# Tuning an antibody interface against a MoaD/ThiS family protein

The target was a MoaD/ThiS family protein from Chloroflexota, a member of a family of small sulfur carriers. The binder was an antibody Fv.

Target sequence: MVSVTVEVYGTLRLRTKRKYIYVEIPEVSDRKDLAFALSKVCPDLVGIAINSDATDFNDTYSINLNGLTFLDNDSFRVMSGDSIILLSNQAGG

Starting design: VH: QVQLVQSGAEVKKPGASVKVSCKASGYTSSIEKIHWVRQAPGQRLEWMGWIRYKFGGTKYSQKFQGRVTITRDTSASTAYMELSSLRSEDTAVYYCAGESVDSPTGDTLYYWGQGTLVTVSS VL: DIQMTQSPSTLSASVGDRVTITCRASQSISNFLAWYQQKPGKAPKLLIYDATKLQSGVPSRFSGSGSGTEFTLTISSLQPDDFATYYCQQSLDTPLTFGQGTKVEIK

Backbone model:
């Protein structure tokens, strides 16, 4: 388990009143591991970025690691202090 | 305390590129992101993009996507902004600005470089 | 993009005056607003973050108020050092956007 930072923008910032959300996930994780962990520390994202049953991200959002790589359905490796950027797929936001 | 010092003024012809440096000193572990912001004469500030200081990931304003490249050299504590295919409307003062790791709510620009005038003339 | 509109564009005032500058966002930005001061030939300087919070080292005569779409920067008693241009910036979403500025001049 490593601590990563989820950075949010726009509607997600409005809803959570936070720029950063800290979560712990396995060093080798997938999107579902991240969505579940995030839903536990920040329930406000459920029904917006995270689907209603807290099993995955809604397809209207993209997840980017460190501003470099968009994360798909495959496993990915994270290190402590990594930044995950949660982005709306819609224009402007 | 963080200090950002930028490279000197530049004069360029249309179609050229410019690369501006931004050297950080002081308590640089407090820098989360380096942003680049420009200001044309008599105009408002315009955000161009940022770089994550630790990992080097970037985000660009869509207006500048394809013409701007932001990089950093961690061993030199320096960020760079390169703007290509310069036009006369790119004449502006270019600022680097630091976002603090301690900024919990919004993207707020705490530390500012002194600015670099880039003049694009034929 | 979130548009930021300031008023007035220029303001004439005397030392000791109470100065009020307003900033309007094109959509709700909650408290995600910063204010900057800029003097000619100088970089901007952060005054206020999160709409109301005074940055360290900024004189207490500066204050910020507002939430949602309307925000105000107030200088309670204008000093000679305060003649400058002031910008608001929304800190909610990218691209980060700034108001057009309010120049505070000597009357």
């Amino acid at each position: 388990m490593v601590s990563v930072t989820v950075e949010v923008y726009g509607t997600l910032r409005l809803r959570t009143k936070r720029k950063y959300i800290y979560v712990e996930i396995p060093e080798v994780s997938d999107r579902k591991d991240l969505a579940f962990a995030l839903s536990k520390v920040c329930p406000d994202l459920v029904g917006i970025a995270i689907n209603s049953d807290a099993t995955d991200f809604n397809d209207t959002y993209s997840i980017n690691l460190n501003g470099l790589t968009f994360l798909d359905n495959d496993s990915f490796r994270v290190m402590s202090g990594d930044s995950i950027i949660l982005l709306s797929n819609q224009a402007g936001g | 305390q963080v200090q950002l010092v930028q490279s000197g003024a530049e004069v360029k012809k249309p179609g050229a590129s410019v690369k501006v440096s931004c050297k950080a000193s002081g308590y640089t572990s407090s820098i989360e992101k380096i942003h680049w912001v420009r200001q044309a004469p008599g105009q408002r500030l315009e955000w161009m993009g940022w770089i994550r200081y630790k990992f080097g990931g970037t985000k660009y304003s869509q207006k500048f996507q394809g013409r701007v490249t932001i990089t950093r050299d961690t061993s030199a504590s320096t960020a760079y902004m390169e703007l290509s295919s310069l036009r006369s409307e790119d004449t502006a003062v270019y600022y680097c600005a630091g976002e603090s790791v301690d900024s919990p709510t919004g993207d707020t620009l705490y530390y500012w470089g002194q600015g670099t005038l880039v003049t694009v003339s034929s | 993009d979130i548009q930021m509109t300031q008023s007035p564009s220029t303001l004439s005032a005397s030392v000791g005056d109470r100065v009020t500058i307003t900033c309007r966002a094109s959509q709700s930005i909650s408290n995600f607003l910063a204010w900057y001061q800029q003097k000619p030939g100088k970089a901007p300087k952060l005054l206020i973050y999160d709409a109301t919070k005074l940055q360290s080292g900024v004189p207490s005569r500066f204050s910020g108020s507002g939430s949602g779409t309307e925000f105000t920067l107030t200088i309670s008693s204008l000093q000679p050092d305060d003649f400058a241009t002031y910008y608001c910036q929304q800190s909610l979403d990218t691209p980060l956007t700034f108001g057009q500025g309010t120049k505070v001049e000597i009357k």

The site combined a strand surface (Glu7, Tyr20, Ile85), a short helix (Arg13, Leu14) and neighboring loops (Tyr9, Gly10, Lys17, Lys19). Target residues carry no prefix, while H: and L: mark the antibody's heavy and light chains, each numbered sequentially.

All structures and binding effects were computed, and none has been tested experimentally. Each variant was built on, and compared with, the best design so far.

## Arginine in place of H:Glu32

This CDR-H1 substitution was predicted to be beneficial and was kept. Glutamate had rested against Tyr20. Arginine preserved that contact and added a hydrogen bond to Tyr22, probably because its longer side chain could span both tyrosines.

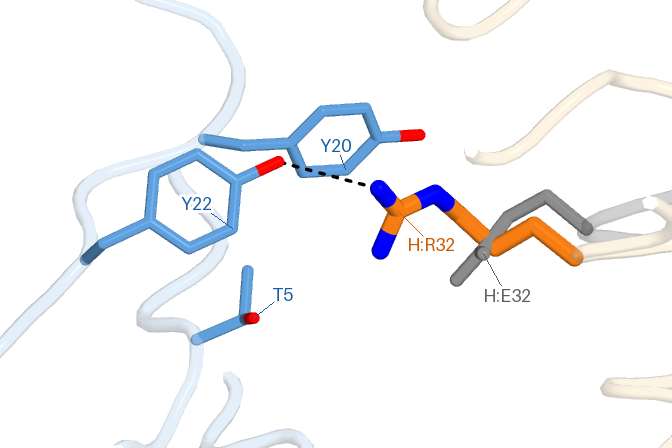
Arginine (orange) in place of H:Glu32 (gray), with target residues Thr5, Tyr20 and Tyr22 (blue). These views use one predicted model apiece and draw its polar contacts as dashes; a bond that most other predictions lack is treated as absent in the text.

## Glutamate in place of L:Asp50, serine in place of L:Leu92

The variant was predicted to bind worse and was dropped. In CDR-L2, glutamate lost the aspartate's salt bridge to Lys19 despite having the same charge. In CDR-L3, serine gave up leucine's backbone hydrogen bond to Gly10 and its packing against Gly10, Arg13 and Leu14. Either loss could have been responsible.

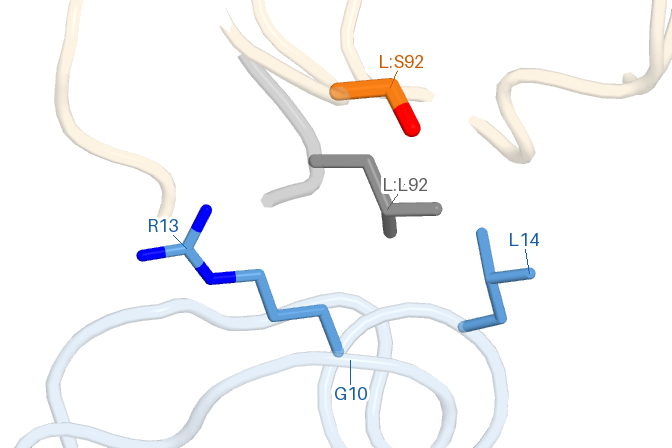
Serine in place of L:Leu92, with Gly10, Arg13 and Leu14.

## Aspartate in place of L:Ser91

An acid at this CDR-L3 position was expected to help and was carried forward. The backbone hydrogen bond to Arg13 remained, while serine's hydrogen bond to Lys19 became a salt bridge. A negative charge plausibly suited this basic patch.

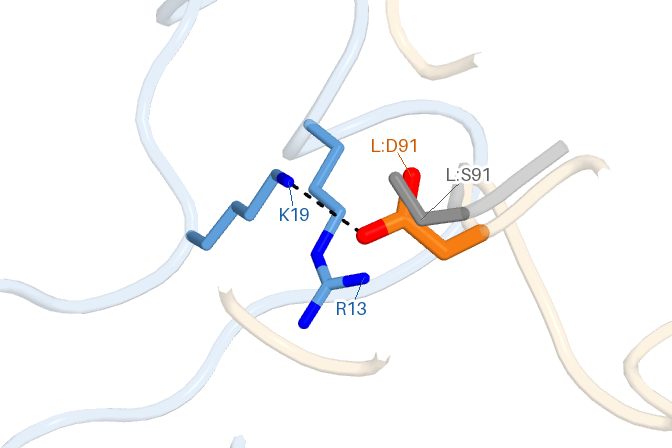
Aspartate in place of L:Ser91, with Arg13 and Lys19.

## Alanine in place of H:Ser103

This CDR-H3 substitution was predicted to be neutral and was not adopted. Neither residue made a lasting contact with the target.

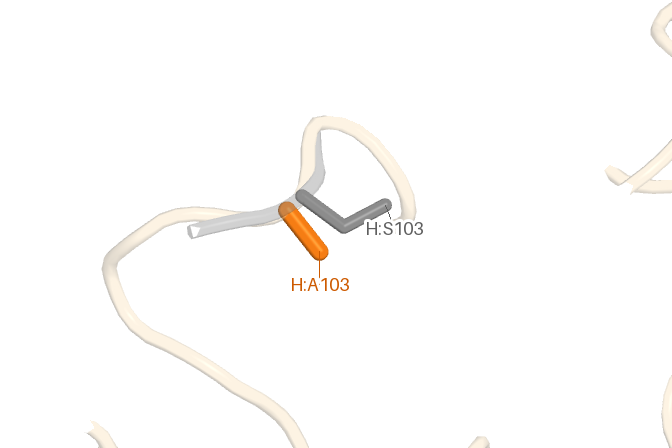
Alanine in place of H:Ser103, with no target residue near enough to draw.

## Isoleucine in place of H:Glu99, methionine in place of H:Asp107, tyrosine in place of L:Ile29

Predicted to bind far worse, this combination was discarded. In CDR-H3, H:Glu99 had hydrogen-bonded to Tyr20 and H:Asp107 had paired with Arg13, while L:Ile29 in CDR-L1 only brushed Leu14. Removing both acids may have been costly, but the variant could not be placed reliably on the target, leaving the cause unresolved.

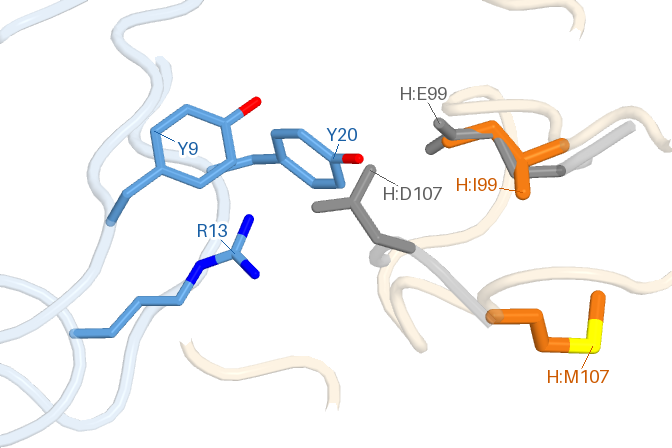
Methionine in place of H:Asp107 and isoleucine in place of H:Glu99, overlaid on the earlier design's pose, with Tyr9, Arg13 and Tyr20.

## Glutamate in place of H:Gly57, aspartate in place of H:Glu99, glutamate in place of H:Asp107

These substitutions were expected to hurt badly and were rejected. H:Glu57 in CDR-H2 settled against Gly67, and H:Glu107 retained the Arg13 salt bridge, but the shorter H:Asp99 lost the bond to Tyr20. Contacts with Tyr9, Gly10 and Lys17 disappeared elsewhere, suggesting a wider disturbance.

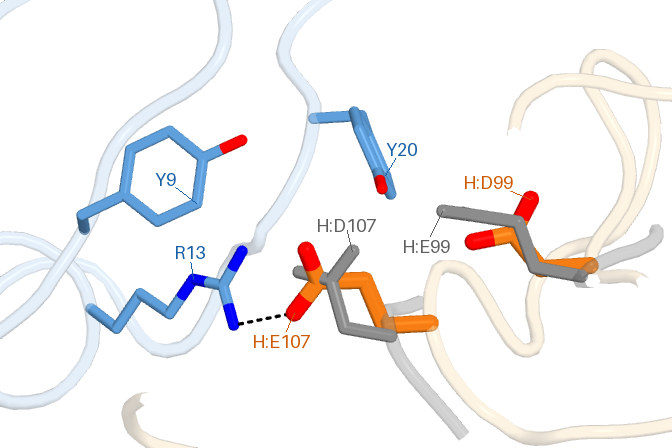
Glutamate in place of H:Asp107 and aspartate in place of H:Glu99, with Tyr9, Arg13 and Tyr20.

## Tyrosine in place of H:Pro104, valine in place of L:Leu92

Together these were predicted to bind better, and both were kept. Like the proline, H:Tyr104 in CDR-H3 had no stable target contact. Valine retained the Gly10 backbone bond and packed against Gly10 and Leu14, but no longer against Arg13. That arginine switched its salt bridge from H:Asp107 to L:Asp91, and H:Asp107 moved against Tyr20. Neither substitution could be credited alone.

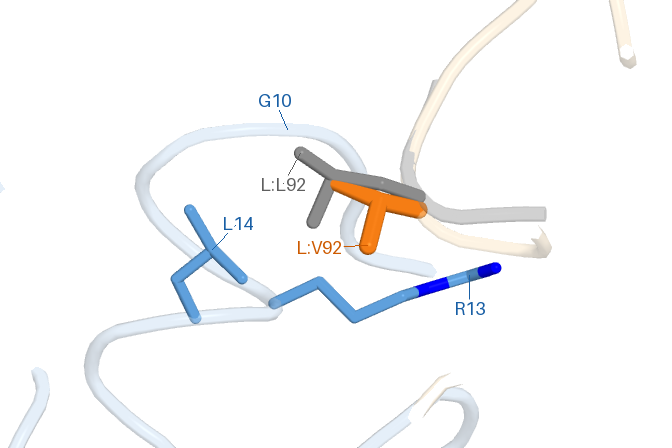
Valine in place of L:Leu92, with Gly10, Arg13 and Leu14.

## Leucine in place of H:Arg32

Leucine was predicted to be deleterious, so arginine stayed. It still lay against Tyr20 but could not hydrogen-bond to Tyr22. Together with the earlier glutamate, this suggested that the position rewarded a long hydrogen-bond donor over packing alone.

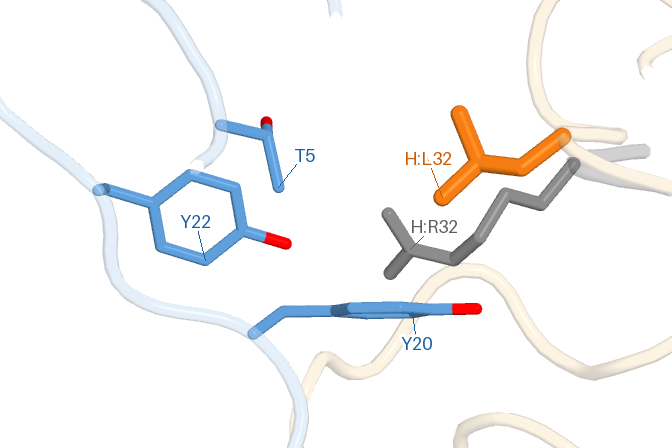
Leucine in place of H:Arg32, with Thr5, Tyr20 and Tyr22.

## Glycine in place of L:Val92

This variant was predicted to bind much worse, and valine was retained. The backbone bond to Gly10 survived, but the packing against Gly10 and Leu14 vanished, as did the distant bond from H:Arg32 to Tyr22. The nonpolar side chain evidently mattered, and glycine may also have loosened the loop.

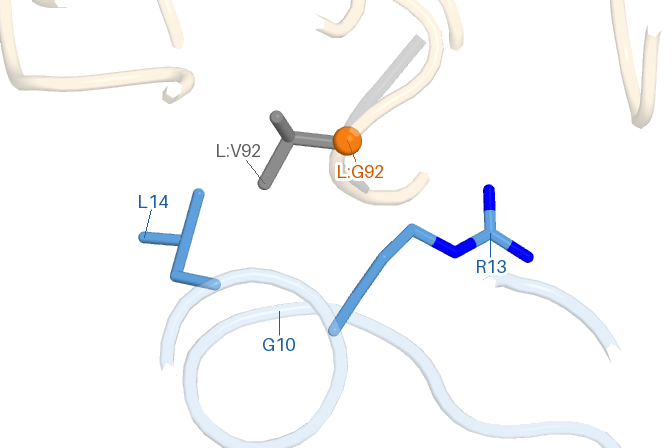
Glycine in place of L:Val92, with Gly10, Arg13 and Leu14.

## Asparagine in place of H:Gly57, isoleucine in place of L:Asp91

The pair was predicted to be strongly deleterious and was set aside. Asparagine, like glutamate earlier, pressed against Gly67. Isoleucine kept the backbone bond to Arg13 but forfeited the salt bridges to Arg13 and Lys19. Lost charge pairing was a likely contributor, although crowding at H:57 could not be excluded.

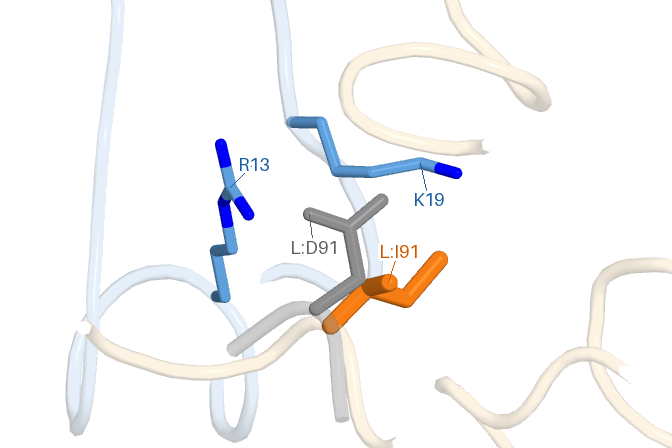
Isoleucine in place of L:Asp91, with Arg13 and Lys19.

## Proline in place of H:Arg32, tyrosine in place of H:Lys33, aspartate in place of H:Gly56

This variant was predicted to bind far worse and was not kept. It removed the arginine spanning Tyr20 and Tyr22, along with the neighboring lysine that bonded to Glu7, Tyr9 and Tyr20. H:Gly56 in CDR-H2 had only grazed Leu68. No dependable binding geometry emerged, so the individual effects stayed unknown.

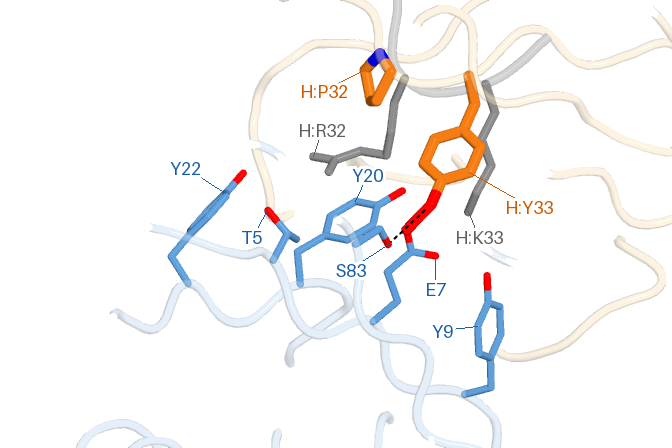
Tyrosine in place of H:Lys33 and proline in place of H:Arg32, with Glu7, Tyr9, Tyr20 and Tyr22.

## Tyrosine in place of L:Ile29, asparagine in place of L:Asp93

These substitutions were expected to hurt and were dropped. Tyrosine skimmed Leu14 as isoleucine had, and asparagine in CDR-L3 lay against Gly10 as aspartate had. L:Ser30 took over from L:Val92 in packing against Leu14, but the contacts offered no clear explanation.

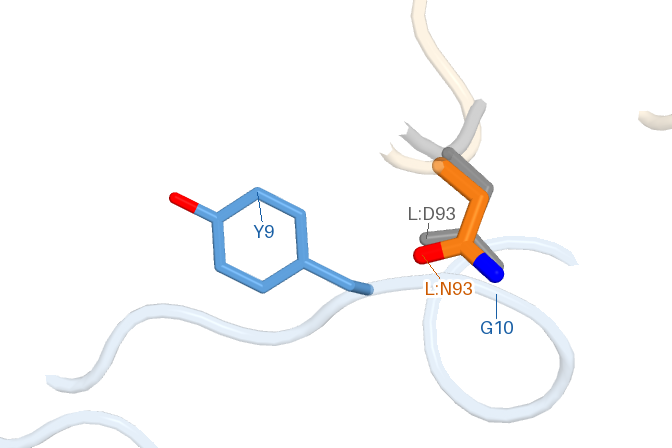
Asparagine in place of L:Asp93, with Tyr9 and Gly10.

## Asparagine in place of H:Arg52

Shortening this CDR-H2 residue was predicted to be deleterious, and arginine remained. It had formed a salt bridge with Glu7 and packed against Ile85, whereas asparagine scarcely reached Ser83. The position appeared to need length, positive charge or both.

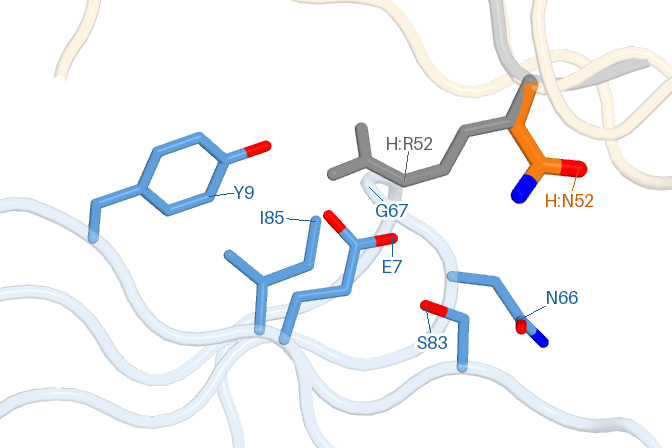
Asparagine in place of H:Arg52, with Glu7, Ser83 and Ile85.

## Serine in place of H:Glu99

Serine was predicted to leave binding about the same and was not adopted. Glutamate's hydrogen bond to Tyr20 was lost, but H:Asp107 formed one instead, perhaps compensating. Losing that glutamate bond was therefore unlikely to explain by itself the earlier combinations involving H:99.

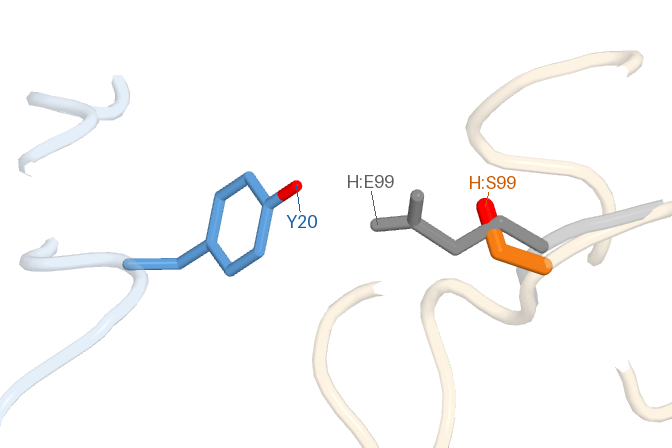
Serine in place of H:Glu99, with Tyr20.

## Tyrosine in place of H:Gly106, tryptophan in place of L:Val92

The variant was predicted to bind much worse and was discarded. H:Gly106 in CDR-H3 had bonded to Lys19 through its backbone, and valine had fitted against Gly10 and Leu14. Either aromatic ring may have been too bulky, but the modeled complex was too uncertain to tell.

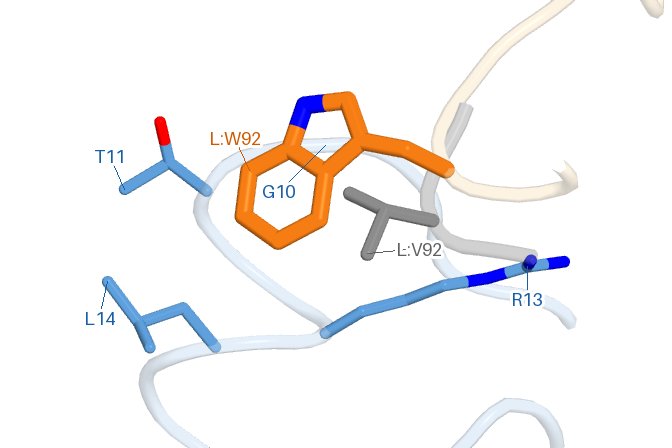
Tryptophan in place of L:Val92, with Gly10, Thr11, Arg13 and Leu14.

## Phenylalanine in place of H:Lys33, glycine in place of H:Phe55, tyrosine in place of L:Ser30

This combination was predicted to bind better and was kept. H:Phe33 gave up the lysine's bonds to Glu7, Tyr9 and Tyr20, and H:Gly55 in CDR-H2 lost the ring's packing against Asn66 and Asp82. Nearby, H:Lys54 gained a hydrogen bond to the Ser80 backbone and packed against Gly81. In CDR-L1, L:Tyr30 exchanged serine's hydrogen bond to Lys17 for packing against it. The new contacts may have outweighed the losses, which included the salt bridge from L:Asp91 to Arg13, but no substitution was tested separately.

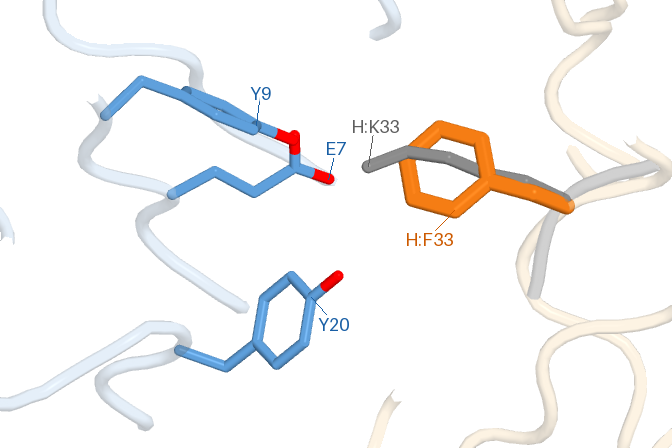
Phenylalanine in place of H:Lys33, with Glu7, Tyr9 and Tyr20.

## The resulting design

That variant was the best overall, with a confidently modeled interface, and was predicted to bind far better than the starting design. It carried H:Arg32, H:Phe33, H:Gly55, H:Tyr104, L:Tyr30, L:Asp91 and L:Val92.

Final design: VH: QVQLVQSGAEVKKPGASVKVSCKASGYTSSIRFIHWVRQAPGQRLEWMGWIRYKGGGTKYSQKFQGRVTITRDTSASTAYMELSSLRSEDTAVYYCAGESVDSYTGDTLYYWGQGTLVTVSS VL: DIQMTQSPSTLSASVGDRVTITCRASQSIYNFLAWYQQKPGKAPKLLIYDATKLQSGVPSRFSGSGSGTEFTLTISSLQPDDFATYYCQQDVDTPLTFGQGTKVEIK

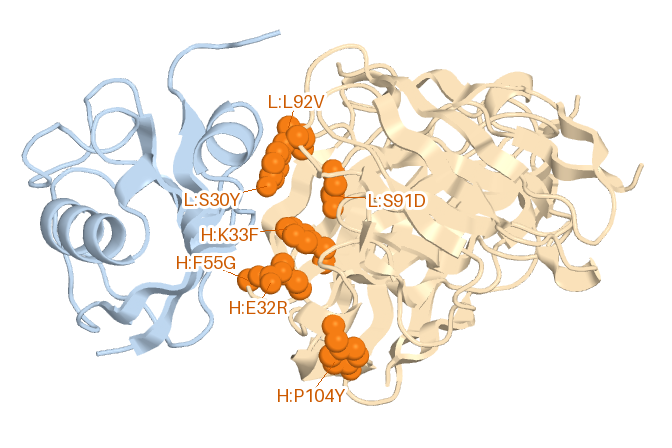
The final complex, with the target in pale blue, the binder in pale orange and side chains that differ from the start as orange spheres.

## What this target wants from a binder

On the strand surface, the predictions favored long, basic side chains: H:Arg32 across Tyr20 and Tyr22, and H:Arg52 between Glu7 and Ile85. Facing Lys19 they favored aspartate at L:91, supported by L:Asp50. Against Gly10 and Leu14 they favored a medium-sized nonpolar residue at L:92. Aromatic rings completed the modeled interface, with H:Trp50 on Tyr9, L:Tyr30 on Lys17 and L:Phe32 along the basic patch, although their separate contributions were untested.

The predictions argued against shortening either arginine or stripping the side chain from L:92. With less certainty, since the substitutions came in groups, they also disfavored a nonpolar residue at L:91, serine or tryptophan at L:92, and replacing the glycines at H:56, H:57 and H:106.